The site posed an awkward chemical problem: it was built largely from loops, with methionine, leucine and tryptophan side chains lying among backbone groups and acidic residues. A binder had to cover the greasy patches without stranding their polar neighbours. The target was a thiol:disulfide interchange protein DsbD N-terminal domain-containing protein from an Ignavibacteria bacterium, and the binder a 79-residue minibinder. All structures and binding effects here were computed, not measured.

Target: MQLPLRTLATALILVFAAMNAGAQMQSGKEHVTFEKLGQITGSVGQTITVDVKAVIEEGWHTYGLTPTVGPDGLGPEPMTITAGPDTVLVAGKGITIVKGASKHRDEVWGADVEEVAGKVEIKVPLFLPAGLQQGVHNAVITVGFQMCDGQMCLAPEYIDLPIEILINNVRR

Starting binder: RNLLLQPAGINSDNTVTVQLFSVDDPRDRSDAVPEATFEVEFDPDLADQSQIVEIELDGGRFLVKRHPNGTIMPLREDQ

Folding the sequences together gives this model.
Amino acid sequence: MQLPLRTLATALILVFAAMNAGAQMQSGKEHVTFEKLGQITGSVGQTITVDVKAVIEEGWHTYGLTPTVGPDGLGPEPMTITAGPDTVLVAGKGITIVKGASKHRDEVWGADVEEVAGKVEIKVPLFLPAGLQQGVHNAVITVGFQMCDGQMCLAPEYIDLPIEILINNVRR
Amino acid sequence: RNLLLQPAGINSDNTVTVQLFSVDDPRDRSDAVPEATFEVEFDPDLADQSQIVEIELDGGRFLVKRHPNGTIMPLREDQ
């Protein structure tokens, strides 16, 4: 006699809730504060590293940069960091969370999970493409994240962090 | 347009309210439009296991997961 491996539970249905009032989509941006990036100086072809700093509200957390899935192909939404426009900034490899991350084996996911909370510091390598003229250029670093309060996770969202790059090309 | 599902409140140990929104740009939710609100009931006899409820609508297939620790997560079916 073989034992059943597992049973996928199917839960039901439904009710009508509130009818009126502008339902507002709760935003995880209300539970995190990012420090402004300001201006960074560099030269074309250089890699510069920017520190992205944030404070996540007590009782809230997000997940780290590594996509993690369990055996069923399901997992938490990872943080993402991109930069642009590509004519000004290209996000490099080796983005690391140097403060605020903690790792543990999560038996619910069947995977190792990186949880991010509290004071957060992320080092972001940025490539300055060839052909940038000397002077100030505007760019954006975009952080994607999914914010959770320990009982519910909100839908994933993105925040744009403006940054100015002062190109001071060294003559040769 | 893009559809997003988000938990809005836990009504009991096994019941959660979820909301479906439509947005033009998932990066900018200031213009989110509520499309539906419904209640999802999980099986109380399976509370010590992961449970997934599938919600199938004209705009797609949406999954809501309840962890044994009670945490509710929206999952996207995009693979």
């Amino acid at each position: 006699m073989q034992l059943p491996l597992r049973t996928l539970a199917t839960a039901l249905i439904l009710v009508f809730a509130a009818m009126n009032a502008g339902a507002q989509m709760q935003s995880g941006k209300e539970h995190v504060t990012f420090e402004k990036l300001g201006q960074i100086t560099g030269s074309v072809g250089q890699t510069i590293t920017v520190d992205v700093k944030a404070v996540i509200e007590e009782g809230w957390h997000t997940y780290g940069l590594t996509p993690t899935v369990g055996p069923d192909g399901l997992g938490p939404e990872p943080m993402t960091i991109t930069a642009g426009p590509d004519t000004v900034l290209v996000a490099g490899k080796g983005i690391t969370i140097v403060k605020g991350a903690s790792k543990h084996r999560d038996e619910v996911w069947g995977a190792d999970v990186e949880e991010v909370a509290g004071k957060v510091e992320i080092k972001v390598p940025l490539f300055l493409p060839a052909g940038l003229q000397q002077g100030v250029h505007n760019a954006v670093i975009t952080v994607g994240f999914q914010m959770c309060d320990g009982q519910m996770c909100l839908a994933p969202e993105y925040i744009d962090l403006p940054i100015e790059i002062l190109i001071n090309n060294v003559r040769r | 347009r893009n559809l997003l599902l988000q938990p809005a409140g836990i009504n009991s140990d096994n019941t959660v309210t979820v909301q479906l929104f439509s947005v033009d740009d998932p990066r900018d939710r200031s213009d989110a439009v509520p499309e539906a609100t419904f209640e999802v009931e999980f099986d109380p006899d399976l509370a010590d296991q992961s449970q997934i409820v599938e919600i199938e609508l004209d705009g797609g297939r949406f999954l809501v997961k309840r962890h044994p620790n009670g945490t509710i997560m929206p999952l996207r079916e995009d693979q």

The first round paired P34L and T37E in the binder's third strand, where P34 lay against target A23 and T37 grazed target V15. Together they were predicted to be neutral. Both new side chains only brushed the target, L34 at A23 and E37 at L14, and the starting design remained the incumbent.

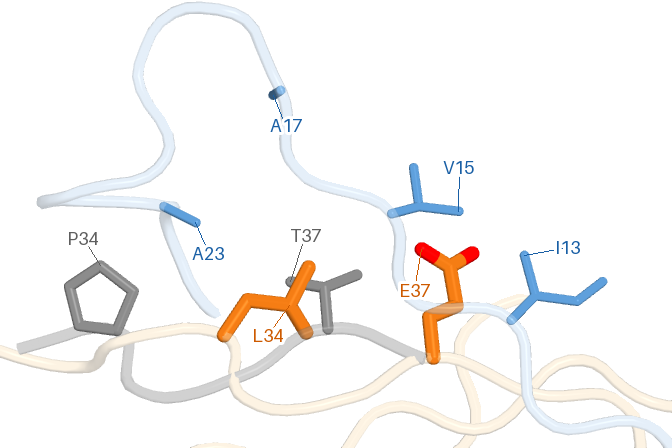
T37E and P34L near target I13, V15, A17 and A23, with old side chains in gray, new ones in orange and target residues in blue. In every panel, a dashed line is a polar contact in that particular model; only those that persist from model to model count as bonds in the text.

Next came E39Q and D43W. Binder E39 skimmed target L12, while loop residue D43 had no lasting contact. The variant was predicted to bind worse and was dropped. It could not be placed confidently on the target, leaving the cause unclear.

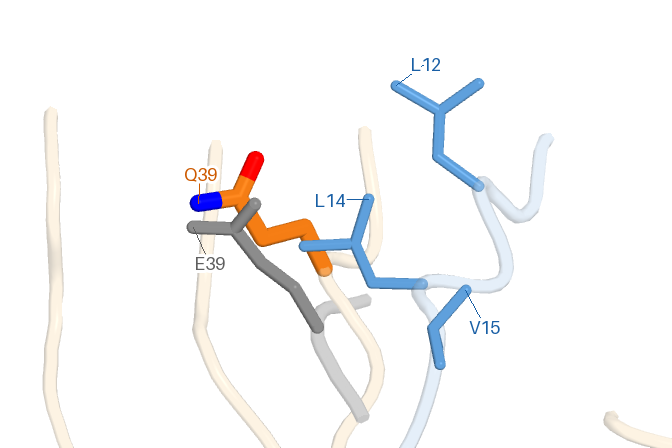
E39Q beside target L12, L14 and V15.

Round three combined G9E, R27H, T37E and H67A. The original residues, in that order, grazed target M152, rested on Y158, grazed V15, and leaned on V108 and W109. The set was predicted to be beneficial and became the incumbent. H27 kept target Y158, A67 kept only V108, and E9 stayed marginal. Binder E37, Q19, F21 and P34 now gathered on target M19. Burying that methionine may have helped, but no one mutation could be credited.

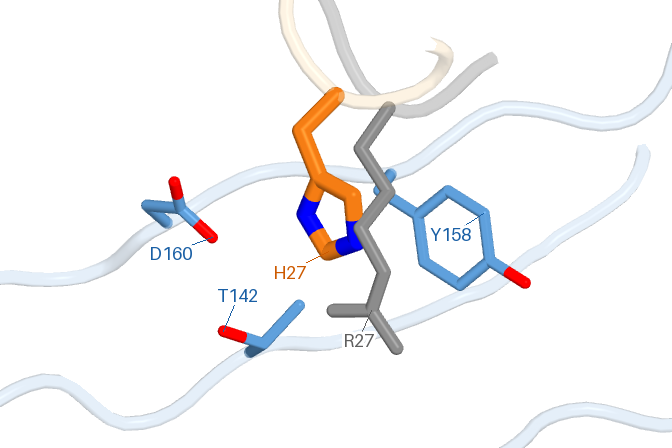
R27H with target T142, Y158 and D160.

E41I replaced a third-strand glutamate that lightly touched target T10 through I13. Predicted binding was essentially unchanged, so E41 stayed. The isoleucine did settle against target I13, but that peripheral hydrophobic contact apparently counted for little.

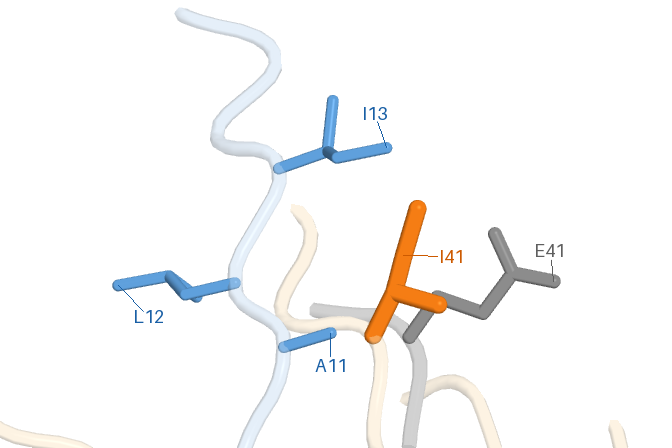
E41I alongside target A11, L12 and I13.

Round five introduced P7Q, F21L, E39Q and P68R. Binder P7 sat on target M152, and F21 on M19, Q24 and M25; E39 skirted I13 through V15, and P68 skirted E107. This design was predicted to bind far worse and was discarded. No reliable binding arrangement emerged. Removing two rings that covered methionines was a plausible cause, though the four changes could not be separated.

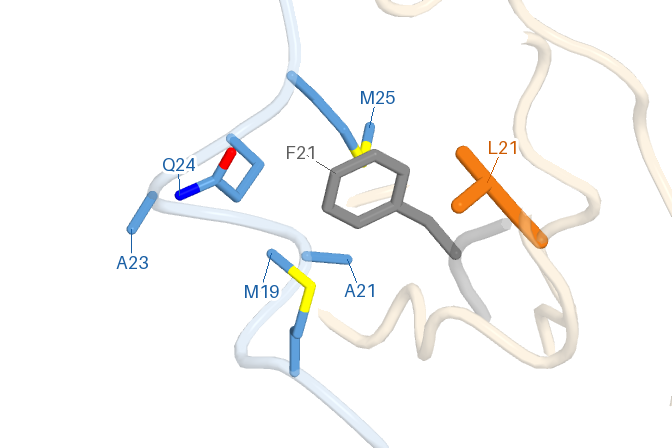
F21L among target M19, A21, A23, Q24 and M25.

P34L was then tried alone, with the proline now resting on target M19 and A21. The prediction was for better binding, and the mutation was kept. L34 packed against target A23, while the binder's other contacts with M19 dissolved, so that cluster was evidently dispensable. Leucine may have suited this alanine-rich stretch, but its neutral showing in round one suggested a dependence on context.

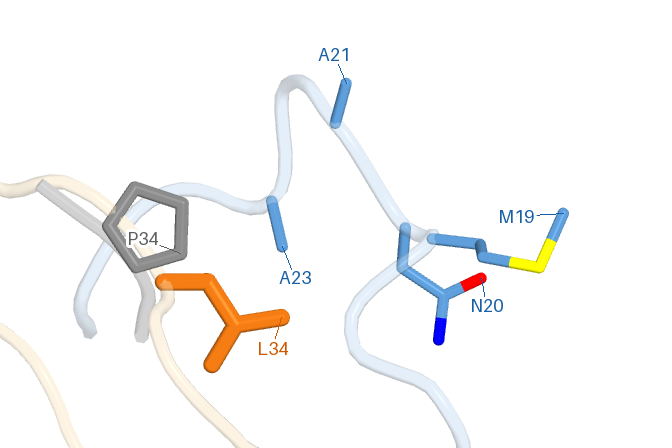
P34L near target M19, N20, A21 and A23.

Q6Y altered a first-strand glutamine that lay against target M25 and L154 and hydrogen-bonded to the backbone of Q26 and A155. It was predicted to be strongly deleterious, and Q6 stayed. The model no longer settled on a trustworthy complex. Probably the glutamine's amide bridged two target loops in a way that a bulky phenol could not.

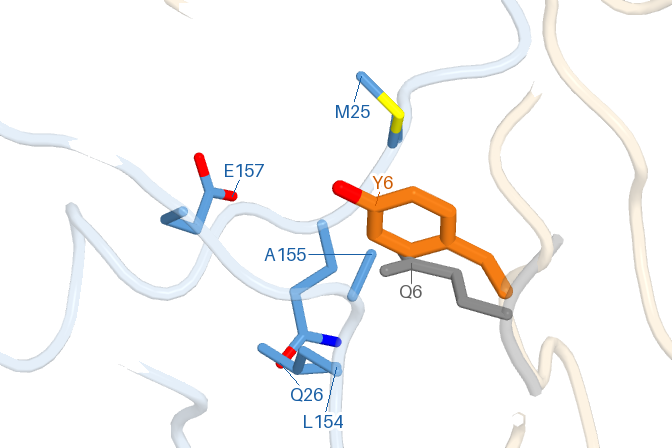
Q6Y surrounded by target M25, Q26, L154, A155 and E157.

In the binder's sixth strand, M73I changed a methionine touching target V108, W109 and C153. The variant was predicted to bind better and took over as incumbent. I73 retained target W109 and C153 without adding partners. A β-branched side chain favours strand geometry, so it may have steadied the segment where neighbouring binder I72 paired with the target's backbone.

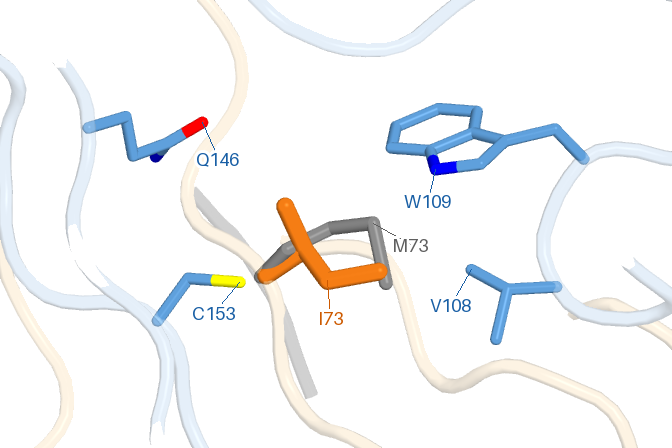
M73I facing target V108, W109, Q146 and C153.

L5E put a charge in the first strand, where the leucine only just reached target A155. The modelled effect was deleterious, and L5 was retained. E5 was equally remote, while binder P7 lost target C153 and binder I72 gained M152. These shifts explained little; the leucine may have supported the binder's own fold.

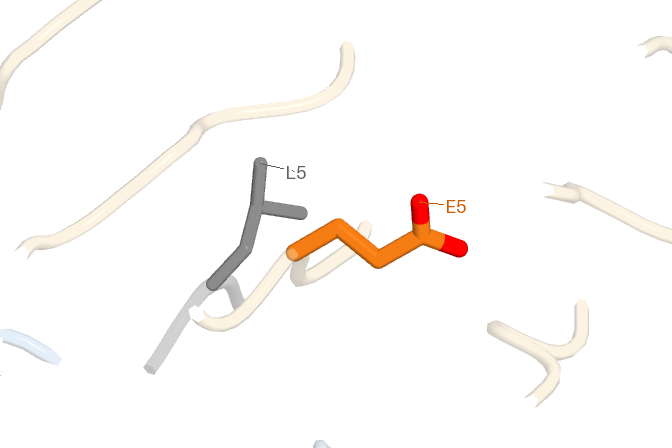
L5E, with no target residue close enough to draw.

Round ten joined L4V and L75F, at leucines that contacted target M25 and W109 respectively. The pair was predicted to improve binding, and both were carried forward. V4 held on to target M25, and F75 spanned L74 as well as W109, although binder R76 lost its salt bridge to target E77. Broader hydrophobic coverage by the ring was an attractive explanation, but the valine could also have contributed.

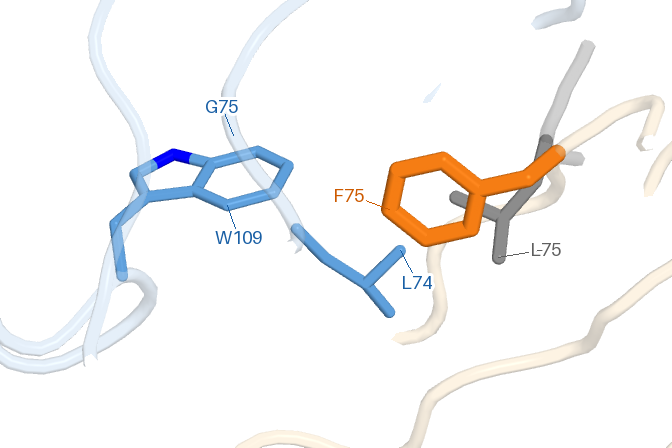
L75F against target L74, G75 and W109.

E37L swapped out a binder glutamate that by then merely brushed target L14. It was predicted to make no real difference and was not adopted. The leucine found no stable partner, consistent with a position outside the main interface.

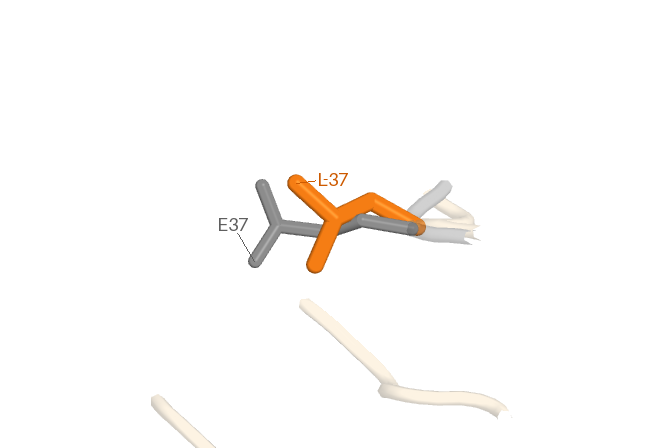
E37L, with no target residue within drawing range.

E41F revisited a binder glutamate that now had no persistent target contact. Again the predicted effect was neutral, and the incumbent stood. F41 reached target L12 while binder L34 lost target A18. As with isoleucine here, extra hydrophobic contact at the edge seemed to buy nothing.

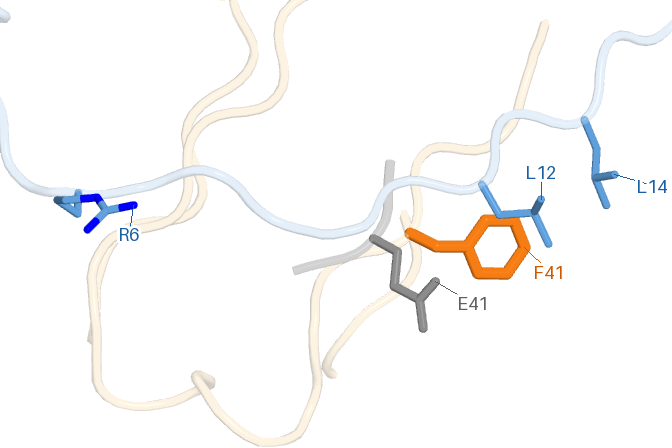
E41F near target R6, L12 and L14.

Round thirteen brought A32K, E39Y, T71S and the reversion I73M. Binder A32 touched target M25, and E39 touched nothing consistently. T71 packed against target V108 and Q151 and hydrogen-bonded to the G150 backbone, while I73 met V108, W109 and C153. Much worse binding was predicted, and the set was rejected. The binder shifted: K32 formed a salt bridge with target E157 and Y39 reached L14, but binder V4 and R29 left M25. S71 kept the hydrogen bond and lost target V108. Crowding by lysine and the loss of two β-branched residues were both plausible culprits.

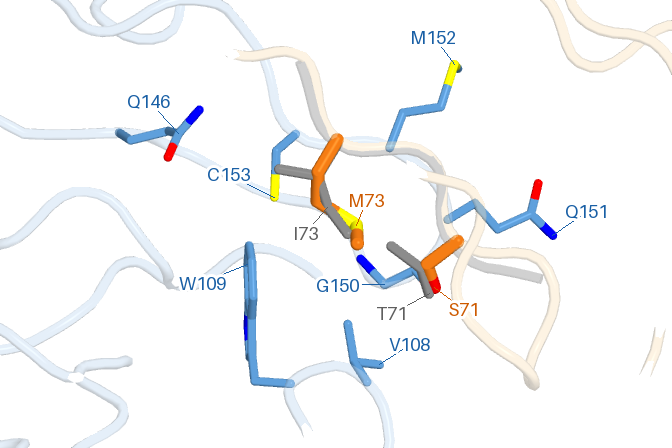
I73M and T71S with target V108, W109, Q146 and G150 through C153.

G70A added a methyl group at the start of the sixth strand, where glycine scarcely touched target Q151. The design was predicted to bind worse, so G70 remained. Alanine made the same faint contact, and binder P26 gained target Y158, neither of which explained the loss. The turn may have needed backbone angles that favour glycine.

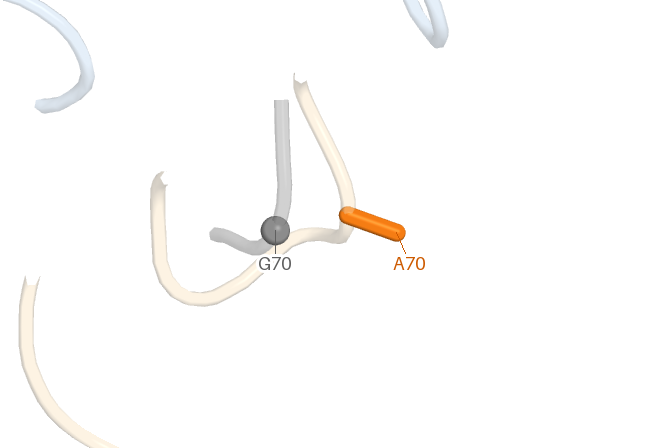
G70A, with no target residue near enough to show.

Another round combined V4Y, I10P, R29H and A67F. Binder V4 contacted target M25, I10 covered Q151 and M152, and A67 touched V108; R29 lay along M25 and E157 and hydrogen-bonded to the P156 backbone. The combination was predicted to be severely deleterious and was set aside. Y4 gained target A155 and F67 gained W109, but P10 lost Q151. Hydrogen bonds to the target backbone vanished at binder position 29, from Q6 to A155, and from K65 to V108. The added aromatic packing apparently could not compensate, though blame could not be apportioned.

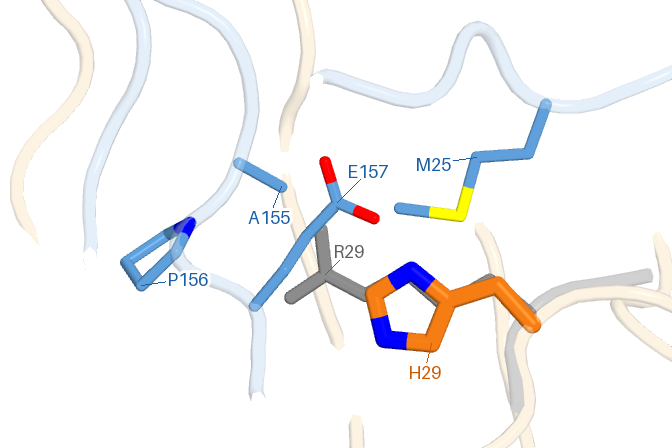
R29H beside target M25, A155, P156 and E157.

The best design was therefore the one from round ten, carrying L4V, G9E, R27H, P34L, T37E, H67A, M73I and L75F. It was predicted to bind far better than the start, with a confidently modelled interface.

Final binder: RNLVLQPAEINSDNTVTVQLFSVDDPHDRSDAVLEAEFEVEFDPDLADQSQIVEIELDGGRFLVKRAPNGTIIPFREDQ

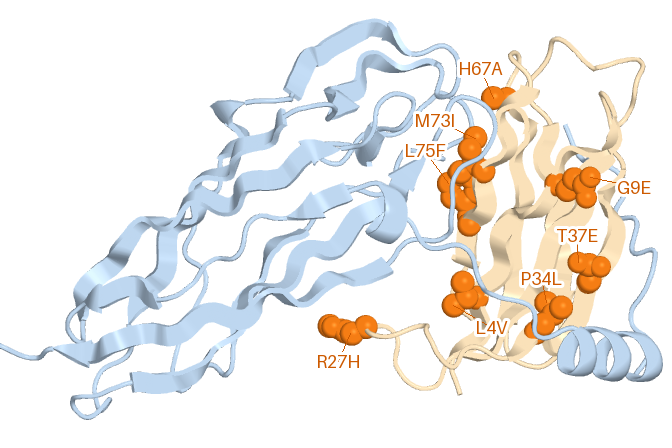
The final complex, with the target in pale blue, the binder in pale orange and side chains differing from the start as orange spheres.

The predictions favoured a binder that gripped the target's backbone and covered the hydrophobic groups beside it. Binder Q6 supplied an amide for target Q26 and A155, and I72 paired its backbone with target Q151 and C153. Binder R29, K65 and T71 hydrogen-bonded to target P156, V108 and G150 respectively, while H27 engaged target Y158 and D160.

Around these anchors, the favoured design placed binder V4, F21 and A32 on target M25, and P7 and I10 on M152. It also had a leucine at binder position 34, a β-branched hydrophobe at 73 against target W109 and C153, and an aromatic ring at 75 across target L74 and W109, though the ring was never tested alone. The predictions argued against tyrosine at binder position 6, glutamate at 5 and alanine at 70, and gave no reward for adding hydrophobic side chains at 37 or 41.